The target is an RNase H family protein from Solanum, possibly a single domain of it.

Target sequence: MEVMKNFTESQDKRIGSSIEKMGDRDRSDVRGQVYSILESPVFELYTTEQRIKAAMILCKDDKKMELFLRMGEHDRQTMMWMAVHDKL

Starting nanobody, numbered sequentially along the chain: QVQLQESGGGLVQAGGSLRLSCAASGNTGRIEIMGWYRQAPGKEREFVASITRDGSTNYADSVKGRFTISRDNAKNTVYLQMNSLKPEDTAVYYCAVIILSLDGGPSVSRYWGQGTQVTVSS

Structure prediction before any mutation:
């Protein structure tokens, strides 16, 4: 539905509701996407321990996962550093 | 702007050793991670080794036990000691760094060097 709208004040609320309605399989697919990005060349300089820590922090919070997936590559680099250093 | 200068590449016989260096200069901020990648002709670039600011290291399985990464934080320089070299180690070796800037909040960027050739002959 295109008019999932109204917009705006509702849009933040609707995003939250959409996340809450995600089933276990859809959430697993989103976690798979997060893991795939963390294993990309962009993050290969991080240690395996650091990548796992970031994955655990990002994947336990549906809103953080969604934000990470929406970000461009530059902002993802900063969010990765913040996850590794307990700044999220 | 950040510049990375690799040195130490060259031609060596199998079983030999080389030591690569990479110095970071310019507006470097805080260098969180330094490391090395390599790319052989016709192959994808692969991770070799990295070292964090506090000294934690990570190595590709293919180089464990033969390569040692270290860094000198005062000189903003990373080193790769490569021992027991094999023809399969022939590649262009690229230095890479992850830099934290705090101007206007945290911002993290990755920079690459131009690479240095390592050739290991039989």
């Amino acid at each position: 539905m295109e008019v999932m709208k109204n917009f705006t004040e509702s849009q933040d609320k609707r995003i939250g509701s959409s996340i809450e309605k995600m089933g276990d399989r859809d959430r697993s697919d989103v976690r798979g996407q997060v893991y795939s990005i963390l294993e990309s060349p962009v993050f290969e300089l991080y240690t395996t321990e650091q990548r796992i820590k970031a994955a655990m922090i990002l994947c336990k919070d549906d809103k953080k996962m969604e934000l990470f997936l929406r970000m461009g590559e530059h902002d993802r680099q900063t969010m990765m550093w913040m996850a590794v250093h307990d700044k999220l | 702007q950040v510049q990375l200068q690799e040195s130490g590449g060259g031609l060596v016989q199998a079983g030999g050793s080389l030591r690569l260096s990479c110095a970071a200069s310019g507006n470097t901020g805080r260098i969180e991670i330094m490391g090395w990648y390599r790319q052989a002709p016709g192959k994808e670039r692969e991770f070799v080794a990295s070292i964090t600011r506090d000294g934690s290291t990570n190595y590709a399985d293919s180089v464990k036990g033969r390569f040692t990464i270290s860094r000198d934080n005062a000189k903003n320089t990373v080193y790769l000691q490569m021992n027991s070299l094999k023809p399969e180690d022939t590649a262009v070796y690229y230095c890479a760094v992850i830099i934290l800037s705090l101007d206007g909040g945290p911002s993290v960027s990755r920079y690459w060097g131009q690479g240095t050739q390592v050739t290991v002959s039989s």

All structures and effects on binding are computed predictions, not measurements.

The combination of Leu100→Asn, Val108→Tyr and Arg110→Lys in the binder's CDR3 is a large predicted loss for binding. In the starting design, the first parent, Leu100 and Val108 pack against target Trp81, while Arg110 hydrogen-bonds to the backbone of target Pro41 and Val42. The mutant has no reliable pose, so the three effects cannot be separated.

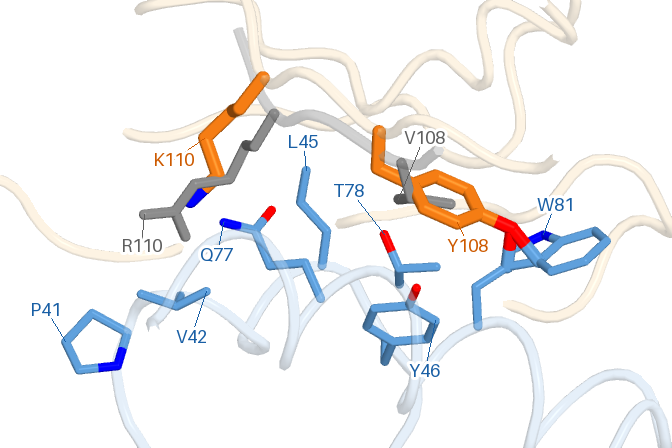
Val108→Tyr and Arg110→Lys near target Val42, Thr78 and Trp81, with old side chains gray, new ones orange and target residues blue. Each close-up shows one of several predicted models, with close polar atoms joined by dashes; the text follows the consensus of the predictions, so the two can differ.

In silico, Leu100→Val, Pro106→Ser and Arg110→Asp in CDR3 should sharply lower affinity for the target. The edits shorten one neighbor of target Trp81, make another polar and reverse the charge beside target Val42. Aspartate cannot replace arginine as a hydrogen-bond donor, one possible reason that no dependable complex emerges.

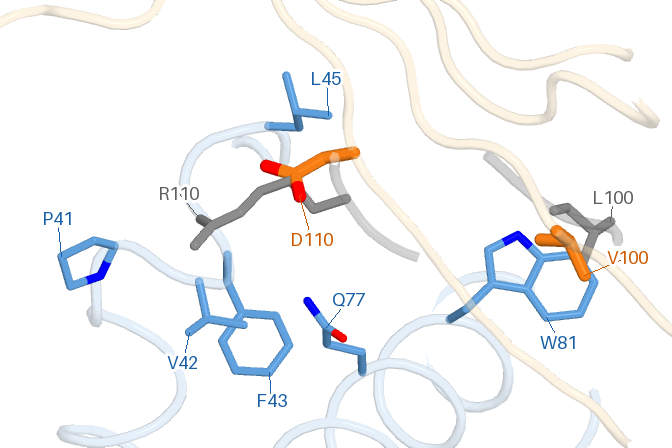
Arg110→Asp and Leu100→Val with target Pro41, Val42, Leu45 and Trp81.

For the CDR3 edits Ala96→Leu, Val97→Thr and Ser107→Ile, predicted binding worsens greatly. Binder Ala96 rests against target Leu45, whereas the other two residues only graze the target. A leucine may crowd Leu45, but the mutant's placement is too uncertain to confirm this.

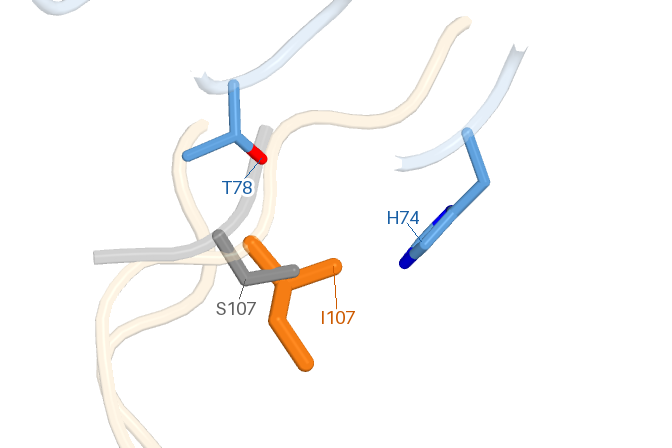
Ser107→Ile beside target His74 and Thr78.

Judged against the parent, the Ile98→Leu mutant's modelled hold on the target is firmer. Both isomers of this CDR3 residue pack against target Leu45 and Tyr46, and elsewhere binder Tyr37, Ala96 and Arg110 each give up some packing. The contacts do not explain the gain, although leucine's different branching may fit better. This mutant becomes the parent.

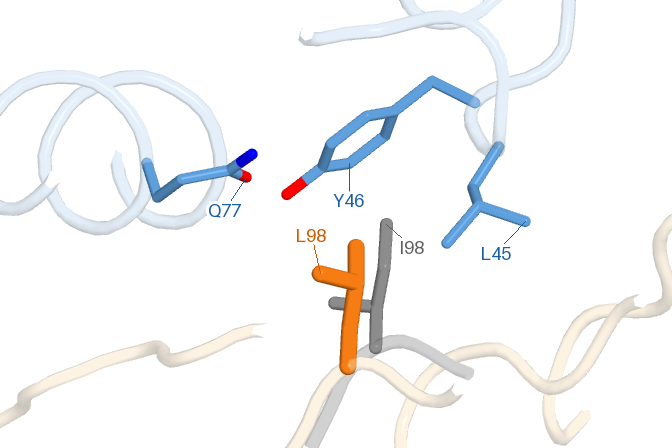
Ile98→Leu with target Leu45, Tyr46 and Gln77.

The CDR1 edit Arg30→Glu in the binder is predicted to weaken binding. Arginine brushes target Trp81, while glutamate makes no lasting contact. So marginal a contact explains little, and the charge reversal may also matter.

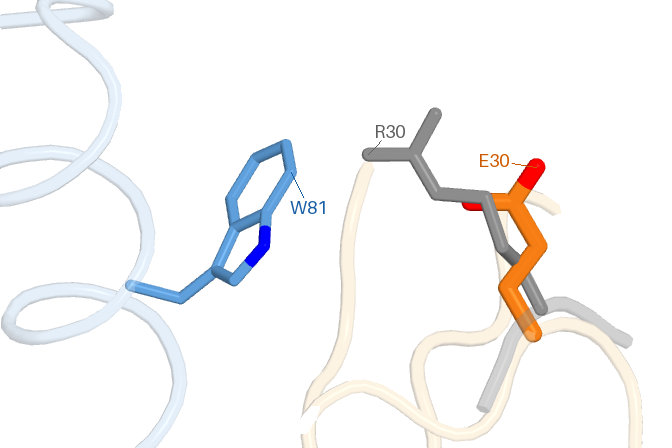
Arg30→Glu near target Trp81.

With the parent as the baseline, Gly35→Ser in CDR1 and Asn58→Asp in CDR2 greatly lower predicted affinity. Binder Gly35 lies just within reach of target Leu45, and Asn58 sits against target Thr47. Added bulk at the first site or negative charge near target Glu44 could each account for the lack of a credible pose.

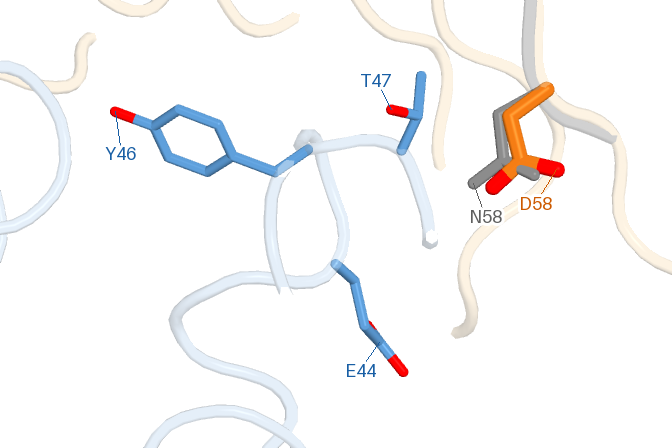
Asn58→Asp, overlaid on the parent's pose, with target Glu44, Tyr46 and Thr47.

The CDR3 set Pro106→Ile, Ser107→Asn and Arg110→Leu is a computed gain for binding. Ile106 keeps the packing that proline makes in the parent against target Trp81 and Met82, and Asn107 stays peripheral. Leu110 trades arginine's backbone hydrogen bond and Leu45 contact for nonpolar packing on target Val42.

Elsewhere, binder Tyr37 and Asn58 gain hydrogen bonds to the backbone of target Pro41 and Glu44, respectively, while binder Leu98 loses its packing on Leu45. The benefit may reflect a small reseating of the interface and cannot be assigned to one edit. All three are carried forward.

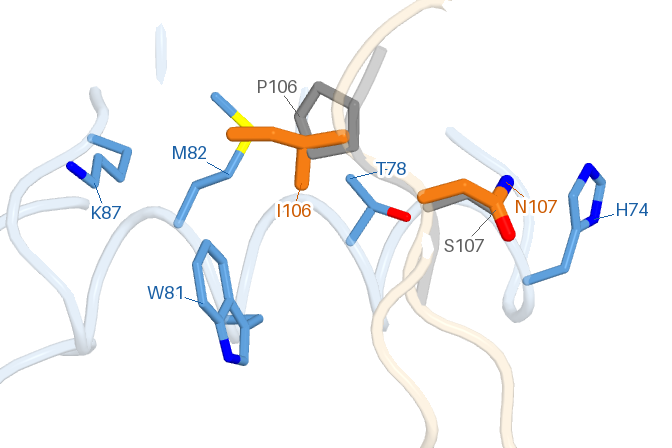
Pro106→Ile and Ser107→Asn with target Thr78, Trp81 and Met82.

In silico, Thr28→Leu in CDR1 and Thr52→Gln in CDR2 should raise affinity. Binder position 28 makes no steady contact before or after. Thr52 scarcely reaches target Gln50, whereas the longer glutamine hydrogen-bonds to it. That bond is the likelier source of the gain, though it is not tested alone, and both edits enter the parent.

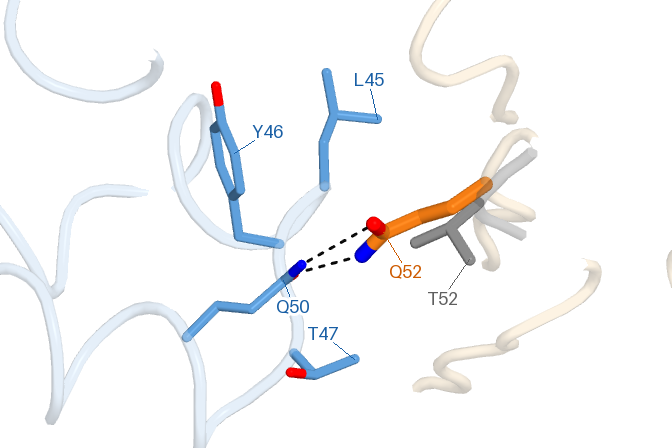
Thr52→Gln with target Thr47 and Gln50.

For Ser101→Asn in CDR3, predicted binding holds about level. Neither side chain engages the target, which probably makes this polar exchange easy to tolerate. Binder Tyr37 gains a hydrogen bond to the backbone of target Val42 without evident benefit, and the edit is not kept.

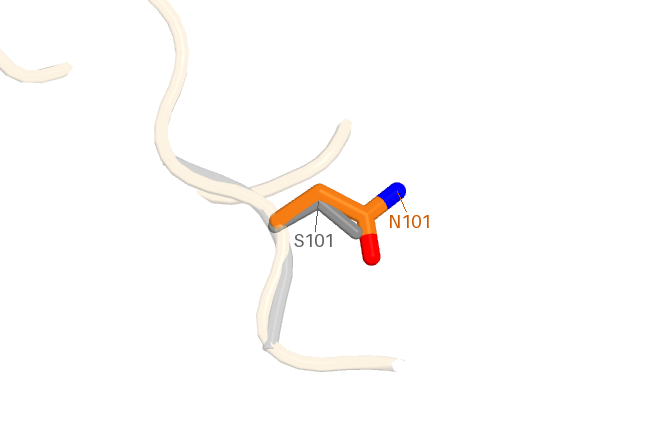
Ser101→Asn, with no target residue close enough to be drawn.

Judged against the parent, the mutant with Asn58→Asp and Leu110→Arg has a far looser modelled hold. Binder Asn58 hydrogen-bonds to the backbone of target Glu44 and Tyr46, whereas aspartate loses both bonds and only skims the surface. The restored arginine regains its bonds to the backbone of target Pro41 and Val42. Suspicion therefore falls more on aspartate, whose side chain cannot donate a hydrogen bond, although neither edit is isolated.

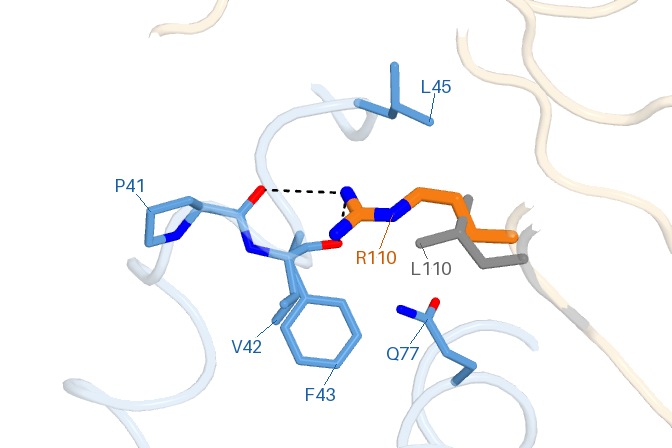
Leu110→Arg with target Pro41, Val42 and Leu45.

The CDR1 edit Glu32→Asp with the CDR3 edits Leu98→Ser and Val108→Glu is predicted to weaken binding severely. In the parent, Glu32 hydrogen-bonds to target Trp81, Leu98 packs on target Tyr46, and Val108 lies against target Gln77, Thr78 and Trp81. Shortening the first and making the other two polar plausibly undermines both aromatic contact sites, and no trustworthy pose remains.

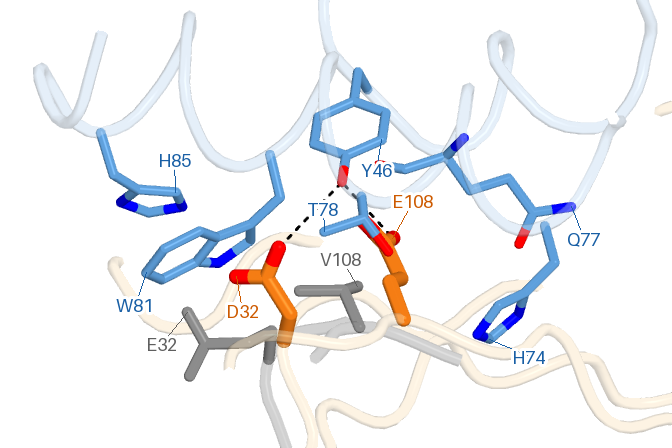
Val108→Glu and Glu32→Asp with target Gln77, Thr78 and Trp81.

With the parent as the baseline, Ser50→Tyr in CDR2 greatly lowers computed affinity. The small binder serine fits against target Leu45 and hydrogen-bonds to its backbone. Tyrosine holds its hydroxyl much farther out, on a ring that probably has no room here. This edit alone leaves the complex without a reliable pose.

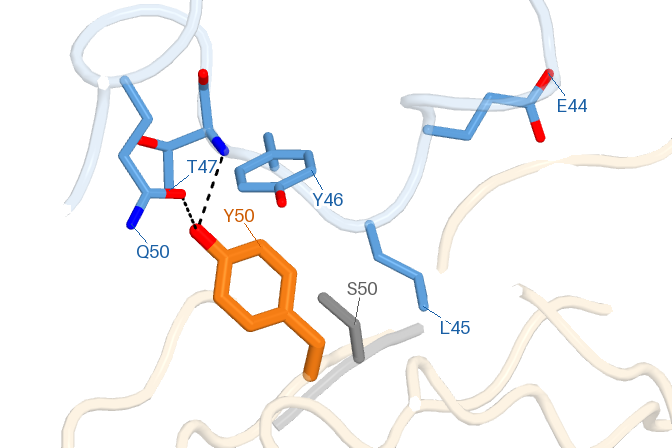
Ser50→Tyr with target Glu44, Leu45 and Tyr46.

Glu32→Arg in CDR1 is a predicted loss for binding. Binder glutamate both packs against target Trp81 and hydrogen-bonds to it, presumably at the indole NH. Arginine cannot accept that bond and retains only a glancing contact, which suggests that the position needs an acceptor.

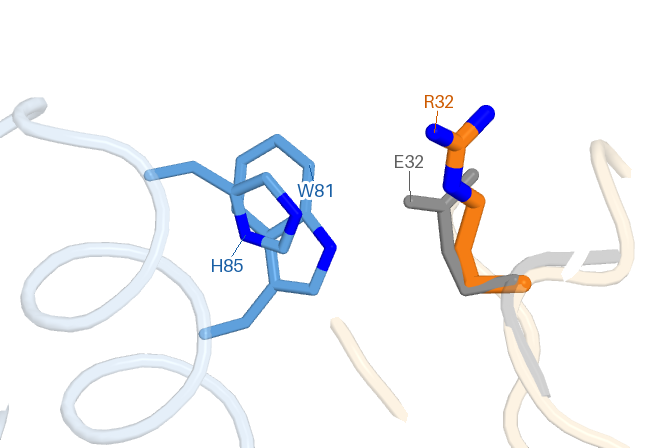
Glu32→Arg with target Trp81 and His85.

In silico, Thr57→His in CDR2 with Ile106→Leu and Leu110→Phe in CDR3 should lower affinity. Leu106 adds packing on target Thr78 and Phe110 reaches target Leu45, while His57 loses a faint contact with target Thr47. The unedited binder Asn58, however, loses both of its bonds to the target backbone. As with Asn58→Asp, their loss accompanies weaker predicted binding, and the added packing apparently does not compensate.

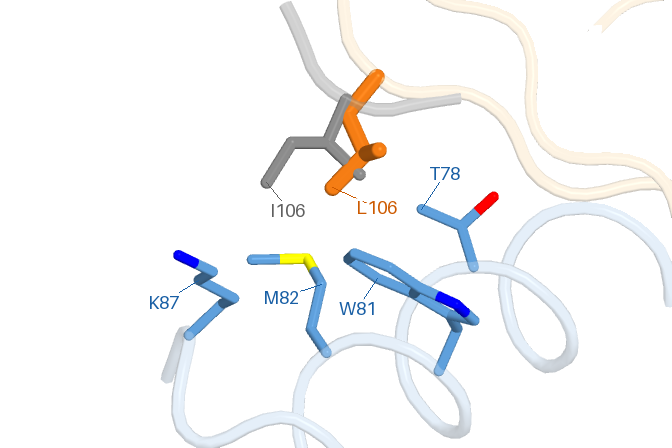
Ile106→Leu with target Thr78, Trp81 and Met82.

For Glu32→Lys, Ser50→Ile and Leu110→Met, one in each CDR, predicted binding worsens sharply. Lysine removes the acceptor facing target Trp81, and isoleucine removes the hydroxyl that bonds to target Leu45. The mutant cannot be placed with confidence, which fits the single edits at binder positions 32 and 50 and says little about methionine.

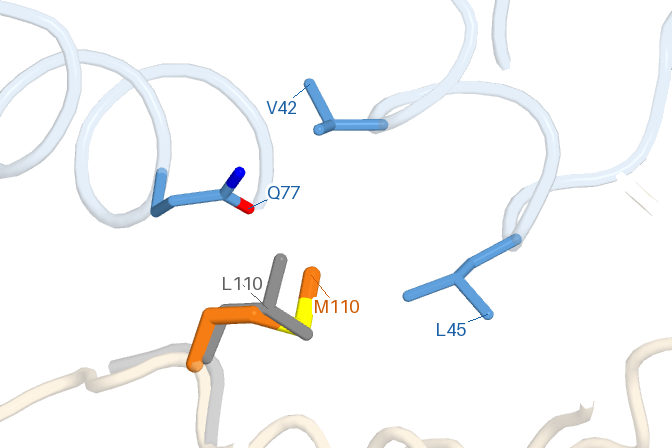
Leu110→Met, overlaid on the parent's pose, with target Val42, Leu45 and Gln77.

Judged against the parent, the mutant carrying Gln52→Leu, Leu100→Phe and Leu110→Pro has a much looser modelled grip. Leucine cannot hydrogen-bond to target Gln50, phenylalanine adds bulk beside target Trp81, and proline may distort the end of CDR3 facing target Val42. Without a settled pose, their shares remain unknown.

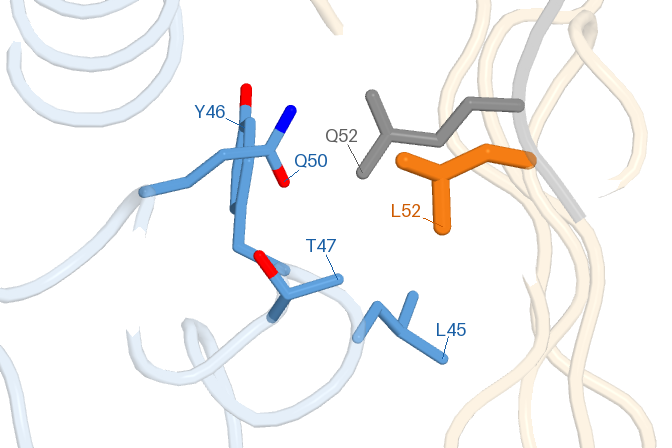
Gln52→Leu with target Thr47 and Gln50.

The CDR1 edit Ile33→Leu with the CDR3 edits Asn107→Tyr and Val108→Asp is expected to weaken binding greatly. Binder Ile33 packs on target Leu45 and Tyr46, and Asn107 is marginal. Aspartate puts a charge where valine covers target Trp81, a plausible but unproven reason that no convincing complex forms.

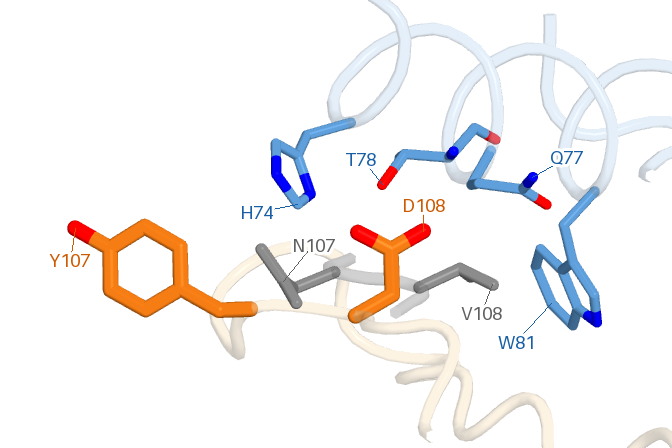
Val108→Asp and Asn107→Tyr, overlaid on the parent's pose, with target His74, Thr78 and Trp81.

With the parent as the baseline, Asn107→Gln and Val108→Ala in CDR3 keep predicted affinity about the same. Alanine gives up packing on target Gln77 and Thr78 but retains the Trp81 contact and the main-chain hydrogen bond to Thr78. Gln107 gains a bond to target His74, and binder Leu98 now packs on Gln77. Gains and losses may cancel, and the parent is retained.

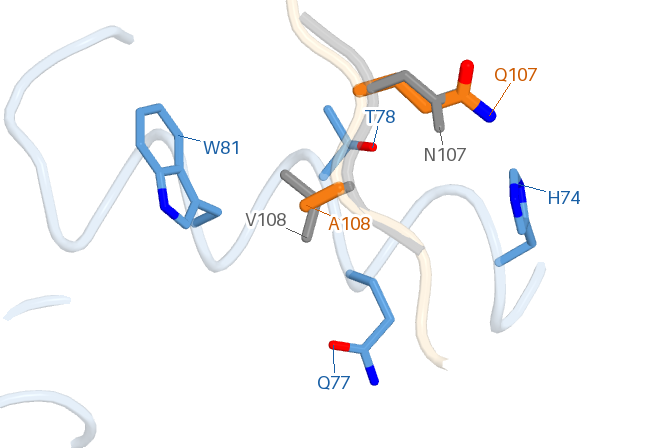
Val108→Ala and Asn107→Gln with target His74, Gln77, Thr78 and Trp81.

The pair Glu32→Gly in CDR1 and Leu98→Ser in CDR3 is a large computed loss for binding. Glycine removes the side chain that bonds to target Trp81, and serine probably leaves target Tyr46 poorly covered. No reliable pose is found, and either edit could be responsible.

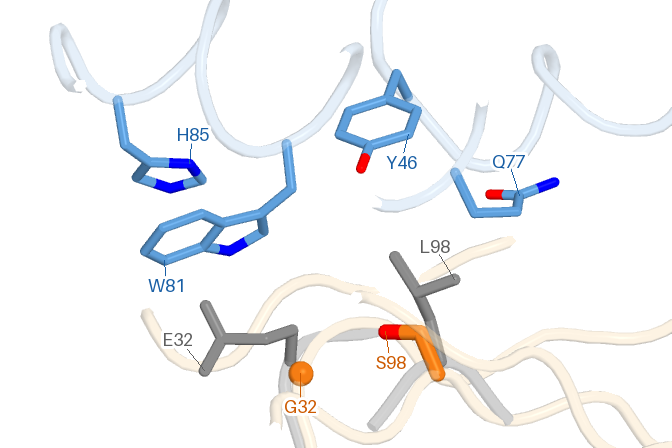
Leu98→Ser and Glu32→Gly, overlaid on the parent's pose, with target Tyr46 and Trp81.

The best design carries Thr28→Leu, Thr52→Gln, Ile98→Leu, Pro106→Ile, Ser107→Asn and Arg110→Leu. It is predicted to bind far better than the starting nanobody, with a confidently modelled interface.

Best sequence: QVQLQESGGGLVQAGGSLRLSCAASGNLGRIEIMGWYRQAPGKEREFVASIQRDGSTNYADSVKGRFTISRDNAKNTVYLQMNSLKPEDTAVYYCAVLILSLDGGINVSLYWGQGTQVTVSS

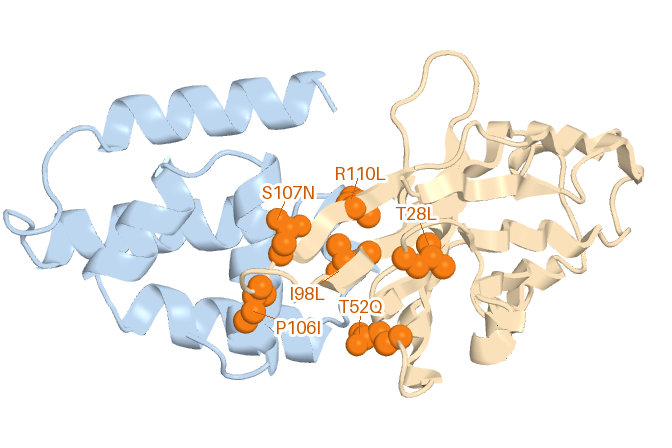
The whole final complex, with the target pale blue, the binder pale orange and side chains that differ from the start as orange spheres.

The predictions favor a binder that covers two hydrophobic patches on this target. Around target Leu45 and Tyr46, that cover comes from binder Ile33, Leu98 and the framework aromatics Tyr37 and Phe47, with Leu110 on nearby target Val42. Around target Trp81, it comes from aliphatic residues at binder positions 100, 106 and 108, the last preferably small.

Well-placed hydrogen bonds complete the modelled interface: binder Glu32 to target Trp81, the small Ser50 to the Leu45 backbone, Asn58 to the Glu44 and Tyr46 backbone, and Gln52 to Gln50. The clearest edits to avoid are a bulky ring at binder position 50, arginine at 32 and glutamate at 30. On evidence from combined edits only, the predictions also disfavor aspartate at 58, serine at 98 and acidic or bulky residues at 108.